# Nanobody on the loop face of a DUF3105 domain-containing protein

The most distinctive residue of this site is a tryptophan, set in a loop of the target. An arginine and a short proline-rich stretch follow it in the sequence, and a little further on come a tyrosine, an aspartate and a phenylalanine lying side by side. The patch therefore mixes broad aromatic surfaces with isolated charges. The target is the DUF3105 domain-containing protein from Candidatus Rokubacteria bacterium, and the binder is a nanobody, a single antibody domain that contacts its target mainly through three loops, CDR1, CDR2 and CDR3.

Structures and binding effects on this page were all calculated; none was measured. Whether any of these designs really binds is unknown.

Target sequence: MSTRPPPCSATRRGGTWRRLVLAVVSLAALLPGLAHGQEGPGRRMPDRGGGHVPEGQPVPYPSYPPTSGPHWPRPAPWGVYDFEIAPEVYVHNLEHGGIVVLYHCPRPCPDLVEKLRRADATLPRSKYGHVKFLVTPVSILDHRLAFLAWTWIEELDDVDQGRLLRFYKAHVDRGPEDVP

Starting nanobody: QVQLQESGGGLVQPGGSLRLSCAASGLIDSINYMGWFRQAPGKEREFVAMILRRGGYADYADSVKGRFTISRDNGKNTVYLQMDSLKPEDTAVYYCAANVKPTFNYESASAYGSWGQGTQVTVSS

This is the structural model for those sequences.
């Protein structure tokens, strides 16, 4: 295990032929994440399984926001919502391989919402020909934004279109149910 | 509290058209989506169509797809049901309904907490 931290990032004798060079960029290959060839953006979360519970019955998710688990039988239509979608609904959308964005604005945040609407209009289509993107406000969240996919989360404090696009491309259509 | 009032019903010949309106008042900002249901004598209410409050998504019962269109006015509190190519089996009382809870079982009457009093549509030869 390790995390750790500190000492190493800059091993020196590390490159035989680098000299010369320069090039902070190639550092791209040397950055921990890039150098390790990681499995994609965000943090993986425990897989709590799926399955339906009766419509309207609350699910006691062990953590918030949930990225997997039991859910209600009807997912929400894809799109950008201005009212709160319950976790028991959007976990179903995650199961179908969708990308869900939660946002938390204690005061009205029209600029953030507009950025998310533009993302909805420009994200690439899933393998089923439509954008699998669902955006909802939430009343509680530790950050201003969370990107969710089945068993994945990425948290941010402002919309970053590049990070959203990377998260979407990496995770869309990768839920346990391969459906539209 | 949300109040709903339908209008536009009437008597029409088969193949004809009607446009129903549903005006919402009260706590309209709490509405998530609206639907139309219908009830023939002796039968249960059945789903006809729904639309999200901002538009963008609508759905229909299979029996009316291609003949009925649900729509709403911009930023207003009125939802419409355009009914074309009407058939005798479309004869029913039509109800407008509004959802204010977070569920999306919109084909079920139980998803809707507010209902209008209904408007009669009669299609007779």
């Amino acid at each position: 295990m390790s995390t750790r931290p500190p000492p190493c990032s800059a091993t020196r004798r590390g490159g035989t032929w680098r000299r010369l060079v320069l090039a902070v960029v190639s550092l791209a290959a040397l950055l921990p994440g890039l150098a390790h060839g990681q499995e994609g953006p965000g943090r993986r979360m425990p897989d709590r399984g799926g399955g339906h519970v009766p419509e309207g019955q609350p699910v006691p998710y062990p953590s918030y926001p949930p990225t997997s688990g039991p859910h209600w039988p009807r997912p929400a239509p894809w799109g950008v919502y201005d009212f709160e979608i319950a976790p028991e609904v959007y976990v179903h959308n995650l199961e179908h391989g969708g990308i869900v964005v939660l946002y938390h604005c204690p005061r009205p945040c029209p600029d953030l919402v507009e950025k998310l609407r533009r993302a909805d209009a420009t994200l690439p289509r899933s393998k089923y020909g439509h954008v699998k993107f669902l955006v909802t406000p939430v009343s509680i969240l530790d950050h201003r934004l969370a990107f969710l996919a089945w068993t994945w989360i990425e948290e941010l404090d402002d919309v970053d279109q590049g990070r959203l696009l990377r998260f979407y491309k990496a995770h869309v259509d990768r839920g346990p149910e391969d459906v539209p | 509290q949300v109040q709903l009032q339908e209008s536009g019903g009437g008597l029409v010949q088969p193949g004809g058209s009607l446009r129903l309106s549903c005006a919402a008042s009260g706590l309209i900002d709490s509405i998530n989506y609206m639907g139309w249901f219908r009830q023939a004598p002796g039968k249960e209410r059945e789903f006809v169509a729904m639309i999200l409050r901002r538009g963008g998504y609508a759905d229909y019962a299979d029996s009316v797809k291609g003949r009925f269109t649900i729509s709403r006015d911009n930023g207003k509190n009125t939802v419409y049901l355009q009914m074309d190519s009407l058939k005798p089996e479309d004869t029913a009382v039509y109800y407008c309904a509004a959802n204010v809870k977070p569920t999306f079982n919109y084909e079920s009457a139980s998803a809707y907490g507010s209902w209008g009093q209904g408007t009669q549509v009669t299609v007779s030869s």

Numbering runs sequentially along each chain as shown, not by an antibody scheme. The tryptophan is W72, the arginine R74, and the side-by-side trio Y81, D82 and F83. The starting nanobody could not be placed on the target with confidence, so it offered no reliable contacts to describe. It served as the first current lead, and each step was compared with the lead of the moment.

## The CDR3 loop, positions 103 to 108

Step 1 was the mutation S108I, near the end of the binder's CDR3. The role of S108 was unknown, because the lead had no dependable placement. The mutation was predicted to be deleterious, and the lead stayed as it was. I108 brought no trustworthy placement either, so the contacts do not explain the result.

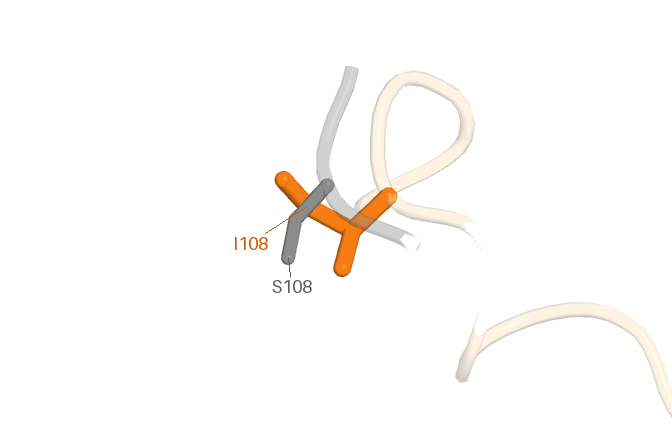
Close-up of S108I, with the old side chain in gray and the new one in orange; target residues are blue in such views, but none is close enough to be drawn here. These views use one predicted model apiece and draw its polar contacts as dashes; the text goes by what most predictions agree on, which may be fewer bonds.

Step 2 combined T103K and Y106I, both in CDR3. Neither T103 nor Y106 had a contact that could be relied on beforehand. Together the mutations were predicted to be deleterious, and the lead was kept. The model still could not settle on a binding position, which leaves the cause open and the two changes unseparated.

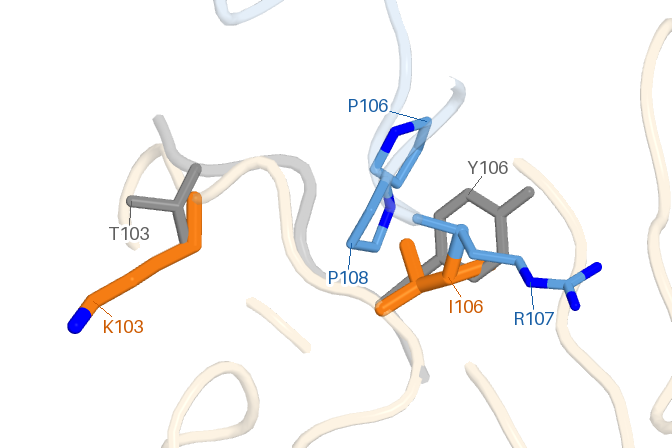
Close-up of T103K and Y106I, the old binder laid onto the new pose, with target residues P106, R107 and P108.

Step 3 was E107D, again in CDR3. It kept the negative charge but shortened the side chain, and E107 had no reliable contact to compare with. The mutation was predicted to be strongly beneficial, and the E107D design became the current lead. The nanobody now had a confident placement, in which D107 formed salt bridges with the target's R4 and R74. Since both residues are acids, the shorter length probably mattered.

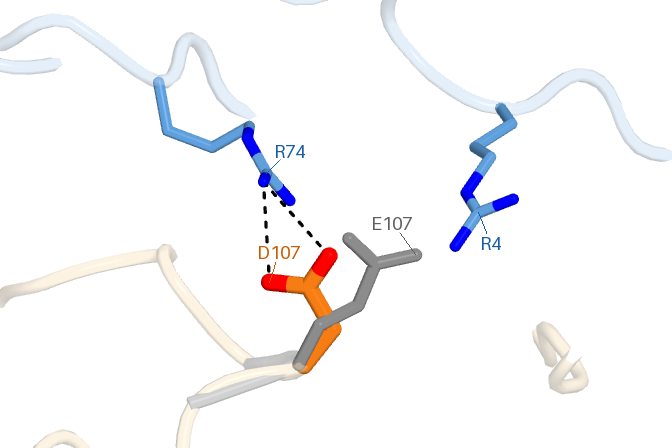
Close-up of E107D, the old binder laid onto the new pose, with target residues R4 and R74.

Step 4 paired N105G with D107A. In the current lead, N105 packed against the target's E55, while D107 held its salt bridges with R4 and R74. The pair was predicted to be strongly deleterious, so the lead was unchanged. The confident placement disappeared. Alanine has no charge to offer two arginines, which probably contributed, but glycine also removed the whole N105 side chain, and this step cannot divide the blame.

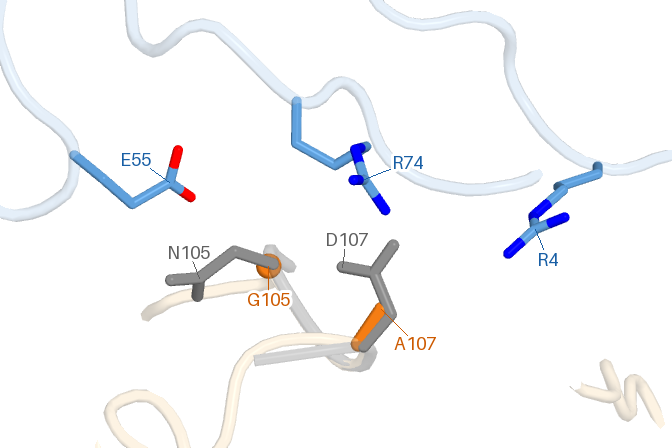
Close-up of N105G and D107A, the variant laid onto the earlier design's pose, with target residues R4, E55 and R74.

Step 5 was T103S. T103 had rested against the target's E55 and W72. This small trim was predicted to be deleterious, and the lead kept its threonine. S103 still met W72 but no longer E55. Elsewhere, the binder's R53 lost a hydrogen bond to the backbone of D82, and D107 lost its salt bridge with R4. Serine lacks threonine's methyl group, so the lost contact with E55 probably reflects its smaller size.

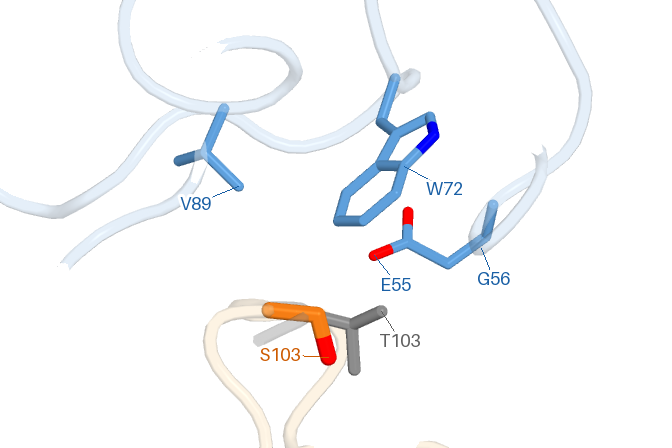
Close-up of T103S, with target residues E55, G56, W72 and V89.

## Charged and aromatic positions across the three loops

Step 6 joined R54K in CDR2 with D107I in CDR3. R54 had packed on the target's D82 and formed a salt bridge with it, though it also sat close to R117, another positive charge. D107 was bridging R4 and R74. The combination was predicted to be strongly deleterious, and the lead stood. No reliable placement remained. Isoleucine cannot form a salt bridge, a likely part of the problem, whereas lysine at least preserved the charge at 54. The separate effects were not resolved.

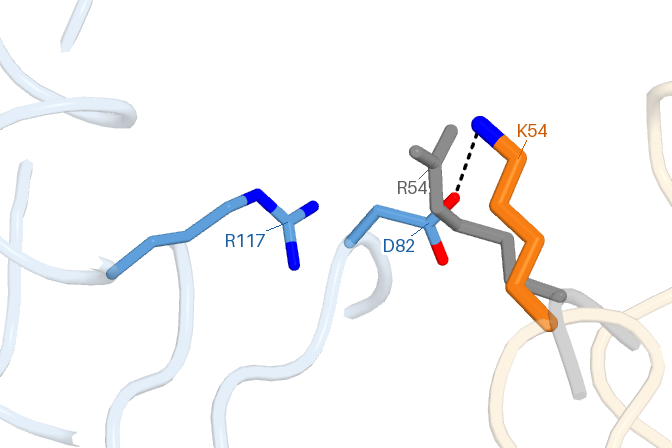
Close-up of R54K, with target residues D82 and R117.

Step 7 was F104Y, in the middle of CDR3. F104 had the widest set of contacts in the lead, packing against A76, P77, Y81, F83, I85 and V89 of the target. The mutation was predicted to be strongly deleterious, and F104 was retained. The model lost its confident placement. Tyrosine keeps the aromatic ring and adds one hydroxyl, so the likely difficulty was a polar group among mostly apolar neighbors.

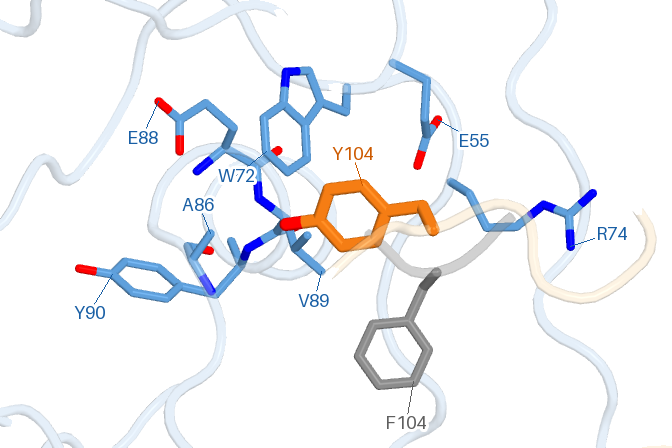
Close-up of F104Y, the variant laid onto the earlier design's pose, with target residues including E55, W72, R74 and V89.

Step 8 brought together N32L in CDR1 and T103R in CDR3. N32 had packed on the target's F83, and T103 on E55 and W72. The pair was predicted to be strongly deleterious, leaving the lead in place. Again the binder had no dependable position. Arginine is much bulkier than threonine and may not have fitted the same space, but the effect of N32L cannot be told apart from it.

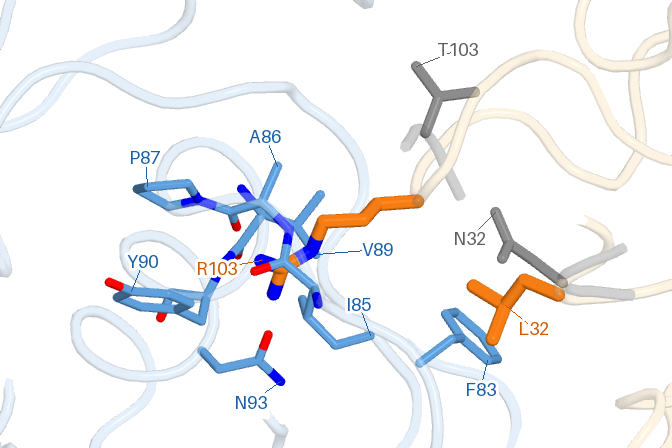
Close-up of T103R and N32L, the variant laid onto the earlier design's pose, with target residues including F83, I85 and V89.

Step 9 coupled R53I in CDR2 with F104P in CDR3. R53 had made both a salt bridge with the target's D82 and a hydrogen bond to that residue's backbone. F104 was packed among its six target neighbors. This pair, too, was predicted to be strongly deleterious, and the lead remained. The modelled complex was no longer confident. Isoleucine gave up the charge facing D82 and proline gave up the aromatic ring; either loss could have contributed.

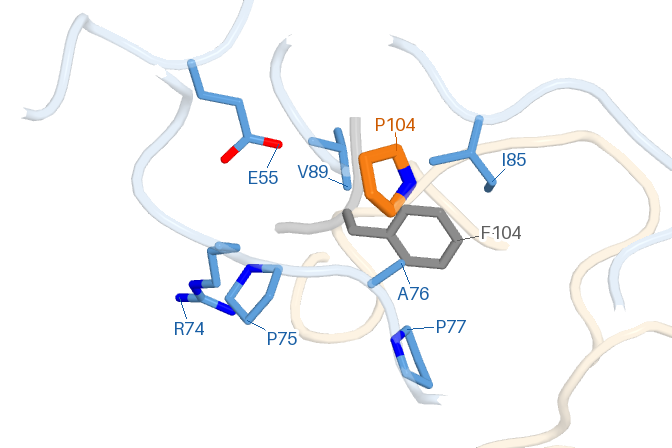
Close-up of F104P, with target residues including E55, R74, P77, I85 and V89.

Step 10 set R54Q beside D107S. R54 had its packing and salt bridge with the target's D82, and the nearby like charge of R117; D107 had its salt bridges with R4 and R74. The combined change was predicted to be strongly deleterious, so the lead did not move. A trustworthy placement was missing once more. Both mutations removed a charge, and the pair alone could not show which removal mattered.

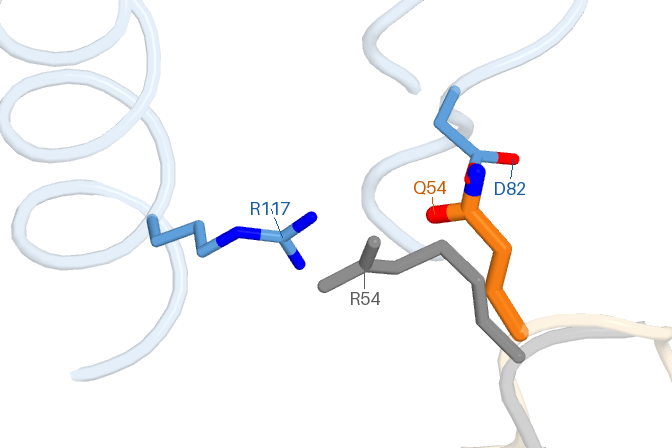
Close-up of R54Q, the variant laid onto the earlier design's pose, with target residues D82 and R117.

Step 11 was D107S on its own. The residue replaced was the same aspartate, bridging the target's R4 and R74. By itself the mutation was predicted to be strongly deleterious, and D107 stayed in the lead. No confident placement survived. Serine is polar but uncharged, so the missing negative charge is the likely reason. The result also means D107S was enough to account for a large loss in step 10, where the share of R54Q remains unknown.

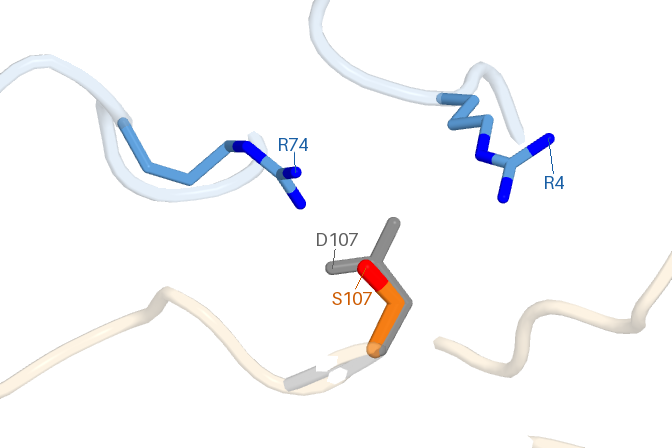
Close-up of D107S, the variant laid onto the earlier design's pose, with target residues R4 and R74.

## The CDR2 face and its neighbors

Step 12 was R54S. R54 still packed on the target's D82 and paired with its charge, with R117 close by. The mutation was predicted to be beneficial, and the R54S design became the current lead. S54 made only slight contact with D82. Other contacts went too: the binder's Y57 lost a hydrogen bond to the backbone of T3, and D59 lost its packing and salt bridge with R4. The lost contacts do not explain the gain; relief from the like charge of R117 is one possible reason.

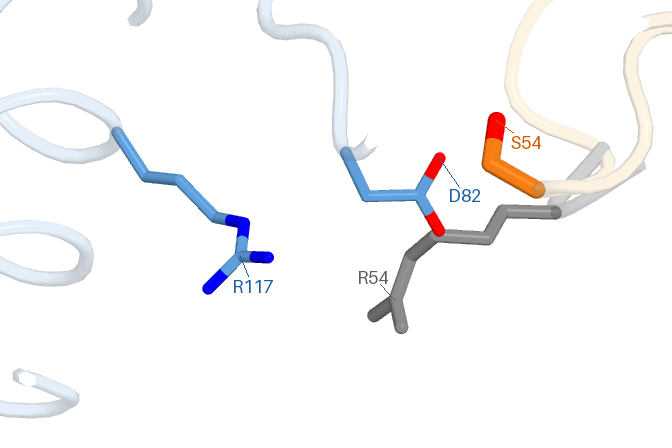
Close-up of R54S, with target residues D82 and R117.

Step 13 was L52Q, also in CDR2. L52 had packed on the target's Y81. The mutation was predicted to be strongly deleterious, and the lead kept its leucine. The nanobody settled in a different pose, where Q52 packed on P77 and formed a hydrogen bond to the backbone of W78. Glutamine is polar where leucine is apolar, so it was probably a poorer partner for the tyrosine's ring, and the new hydrogen bond did not make up for the change.

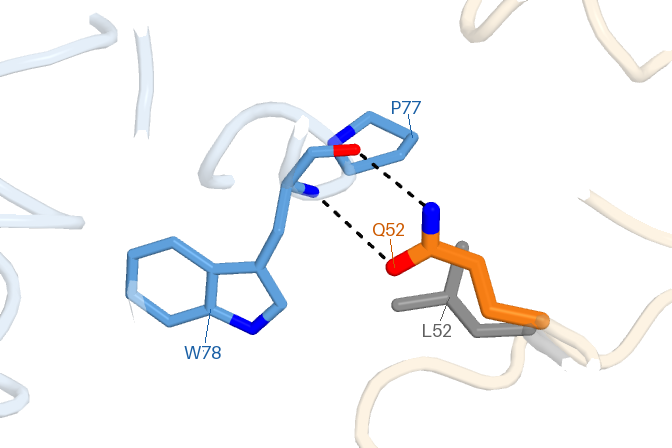
Close-up of L52Q, the old binder laid onto the new pose, with target residues P77 and W78.

Step 14 was N32D in CDR1. N32 had packed on the target's F83. Though nearly identical in size, the replacement was predicted to be strongly deleterious, and N32 was kept. The model no longer placed the binder with confidence. The main difference is a new negative charge, which probably suited neither the aromatic F83 nor the neighboring acid, D82.

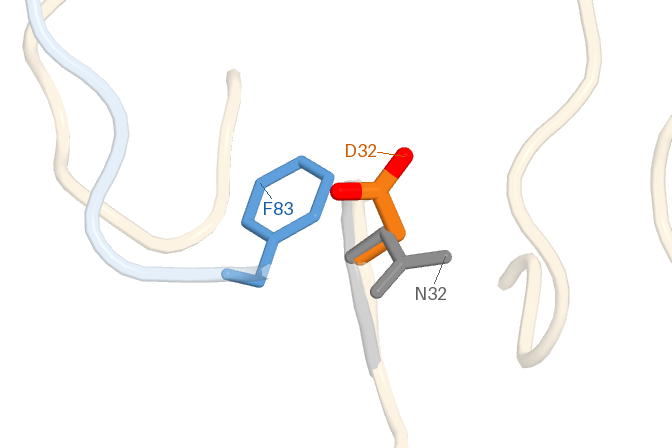
Close-up of N32D, the variant laid onto the earlier design's pose, with target residue F83.

Step 15 combined S54T and Y57F, both in CDR2. S54 had only grazed the target's D82, while Y57 packed on P77. The pair was predicted to be beneficial, and the design carrying both became the current lead. T54 now packed on D82, and F57 kept the contact with P77. Threonine's extra methyl group may have helped fill the space by D82, and phenylalanine dropped a polar hydroxyl beside a proline. The two contributions were not separated.

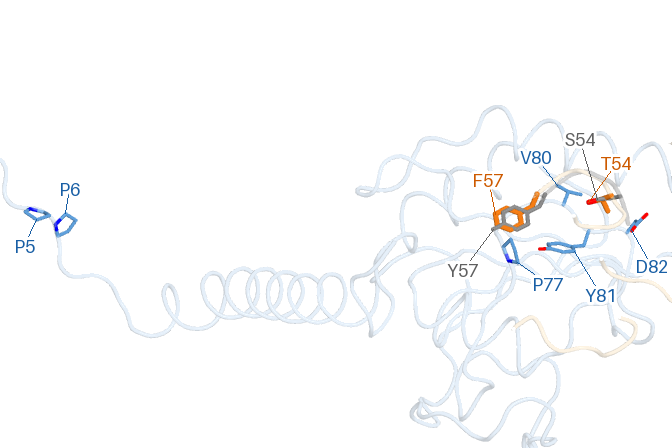
Close-up of Y57F and S54T, with target residues including P77, Y81 and D82.

Step 16 joined T54I in CDR2 with F104N in CDR3. T54 had been packing on the target's D82, and F104 on A76, P77, Y81, F83, I85 and V89. The pair was predicted to be strongly deleterious, and the lead was unaltered. Its confident placement was not reproduced. Asparagine is polar and has no aromatic ring, a probable handicap among those neighbors, but T54I was not tested apart from it.

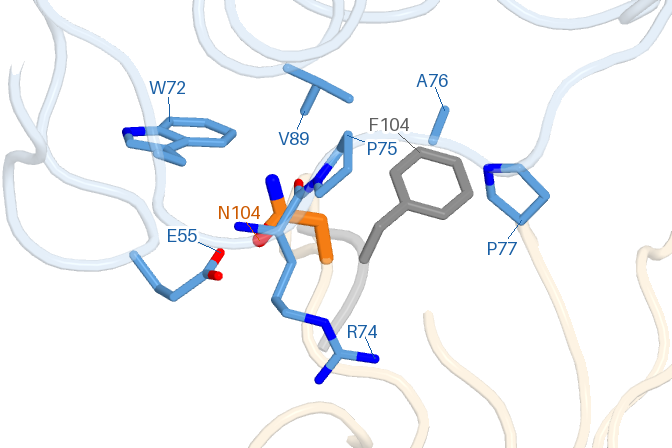
Close-up of F104N, the variant laid onto the earlier design's pose, with target residues including W72, R74, A76, P77 and V89.

Step 17 paired F57Y in CDR2 with Y106P in CDR3. F57 had packed on the target's P77, and Y106 had only brushed R74. Together they were predicted to be strongly deleterious, and the lead held. No reliable placement was found. The earlier contacts do not explain so large a loss. Tyrosine at 57 had been present in earlier leads, which casts some suspicion on Y106P, though the pair leaves this unproven.

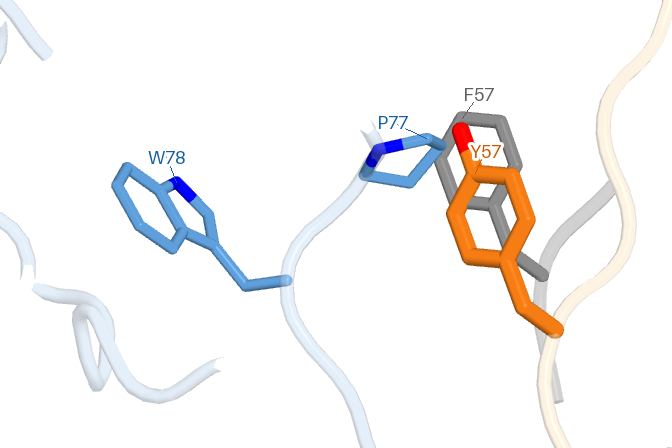
Close-up of F57Y, with target residues P77 and W78.

## The assembled interface

The overall best design was the lead from step 15. It differed from the starting nanobody by R54T, Y57F and E107D, and was predicted to be strongly beneficial relative to that start, with a confident modelled interface.

Final nanobody: QVQLQESGGGLVQPGGSLRLSCAASGLIDSINYMGWFRQAPGKEREFVAMILRTGGFADYADSVKGRFTISRDNGKNTVYLQMDSLKPEDTAVYYCAANVKPTFNYDSASAYGSWGQGTQVTVSS

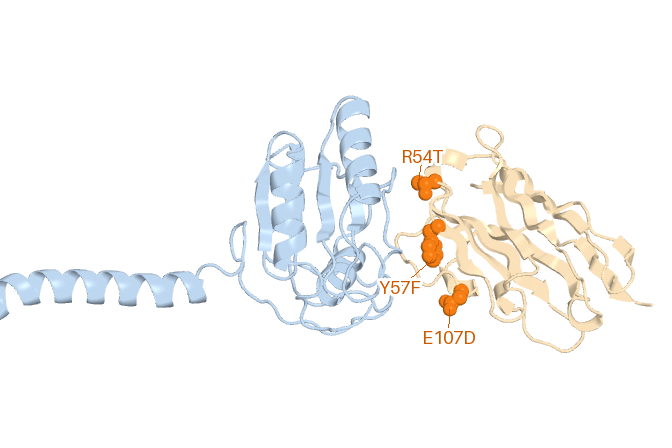
The whole final complex, with the target in pale blue, the binder in pale orange, and the side chains that differ from the start as orange spheres.

## What this target wants from a binder

The predictions favored an aromatic, fully apolar side chain at binder position 104, where F104 packed on the target's A76, P77, Y81, F83, I85 and V89. Tyrosine failed there alone; proline and asparagine failed only in pairs, so their own effects are less certain.

At 107 they favored a short acid. D107 kept a salt bridge with the target's R74 in the final model. The longer glutamate gave no confident placement, serine alone was strongly deleterious, and alanine and isoleucine appeared only in losing pairs.

Position 103 seemed to want the modest size of threonine, against E55 and W72. Serine was worse alone, and lysine and arginine were worse in combinations. N105 packed on E55, but its only replacement, glycine, came with the loss of D107.

In CDR2, the predictions favored apolar L52 against Y81 and a small, uncharged residue at 54, near both D82 and R117. Serine improved on arginine there, and threonine came with a further gain shared with Y57F. F57 suited P77, though its separate advantage over tyrosine is unproven. R53 supplied the positive charge for D82; its loss was tested only alongside F104P.

In CDR1, neutral N32 was preferred over aspartate beside F83, while leucine was tried only in a pair. Overall, the predictions advise against adding polarity at 52 or 104, removing the acid at 107, or putting a negative charge at 32.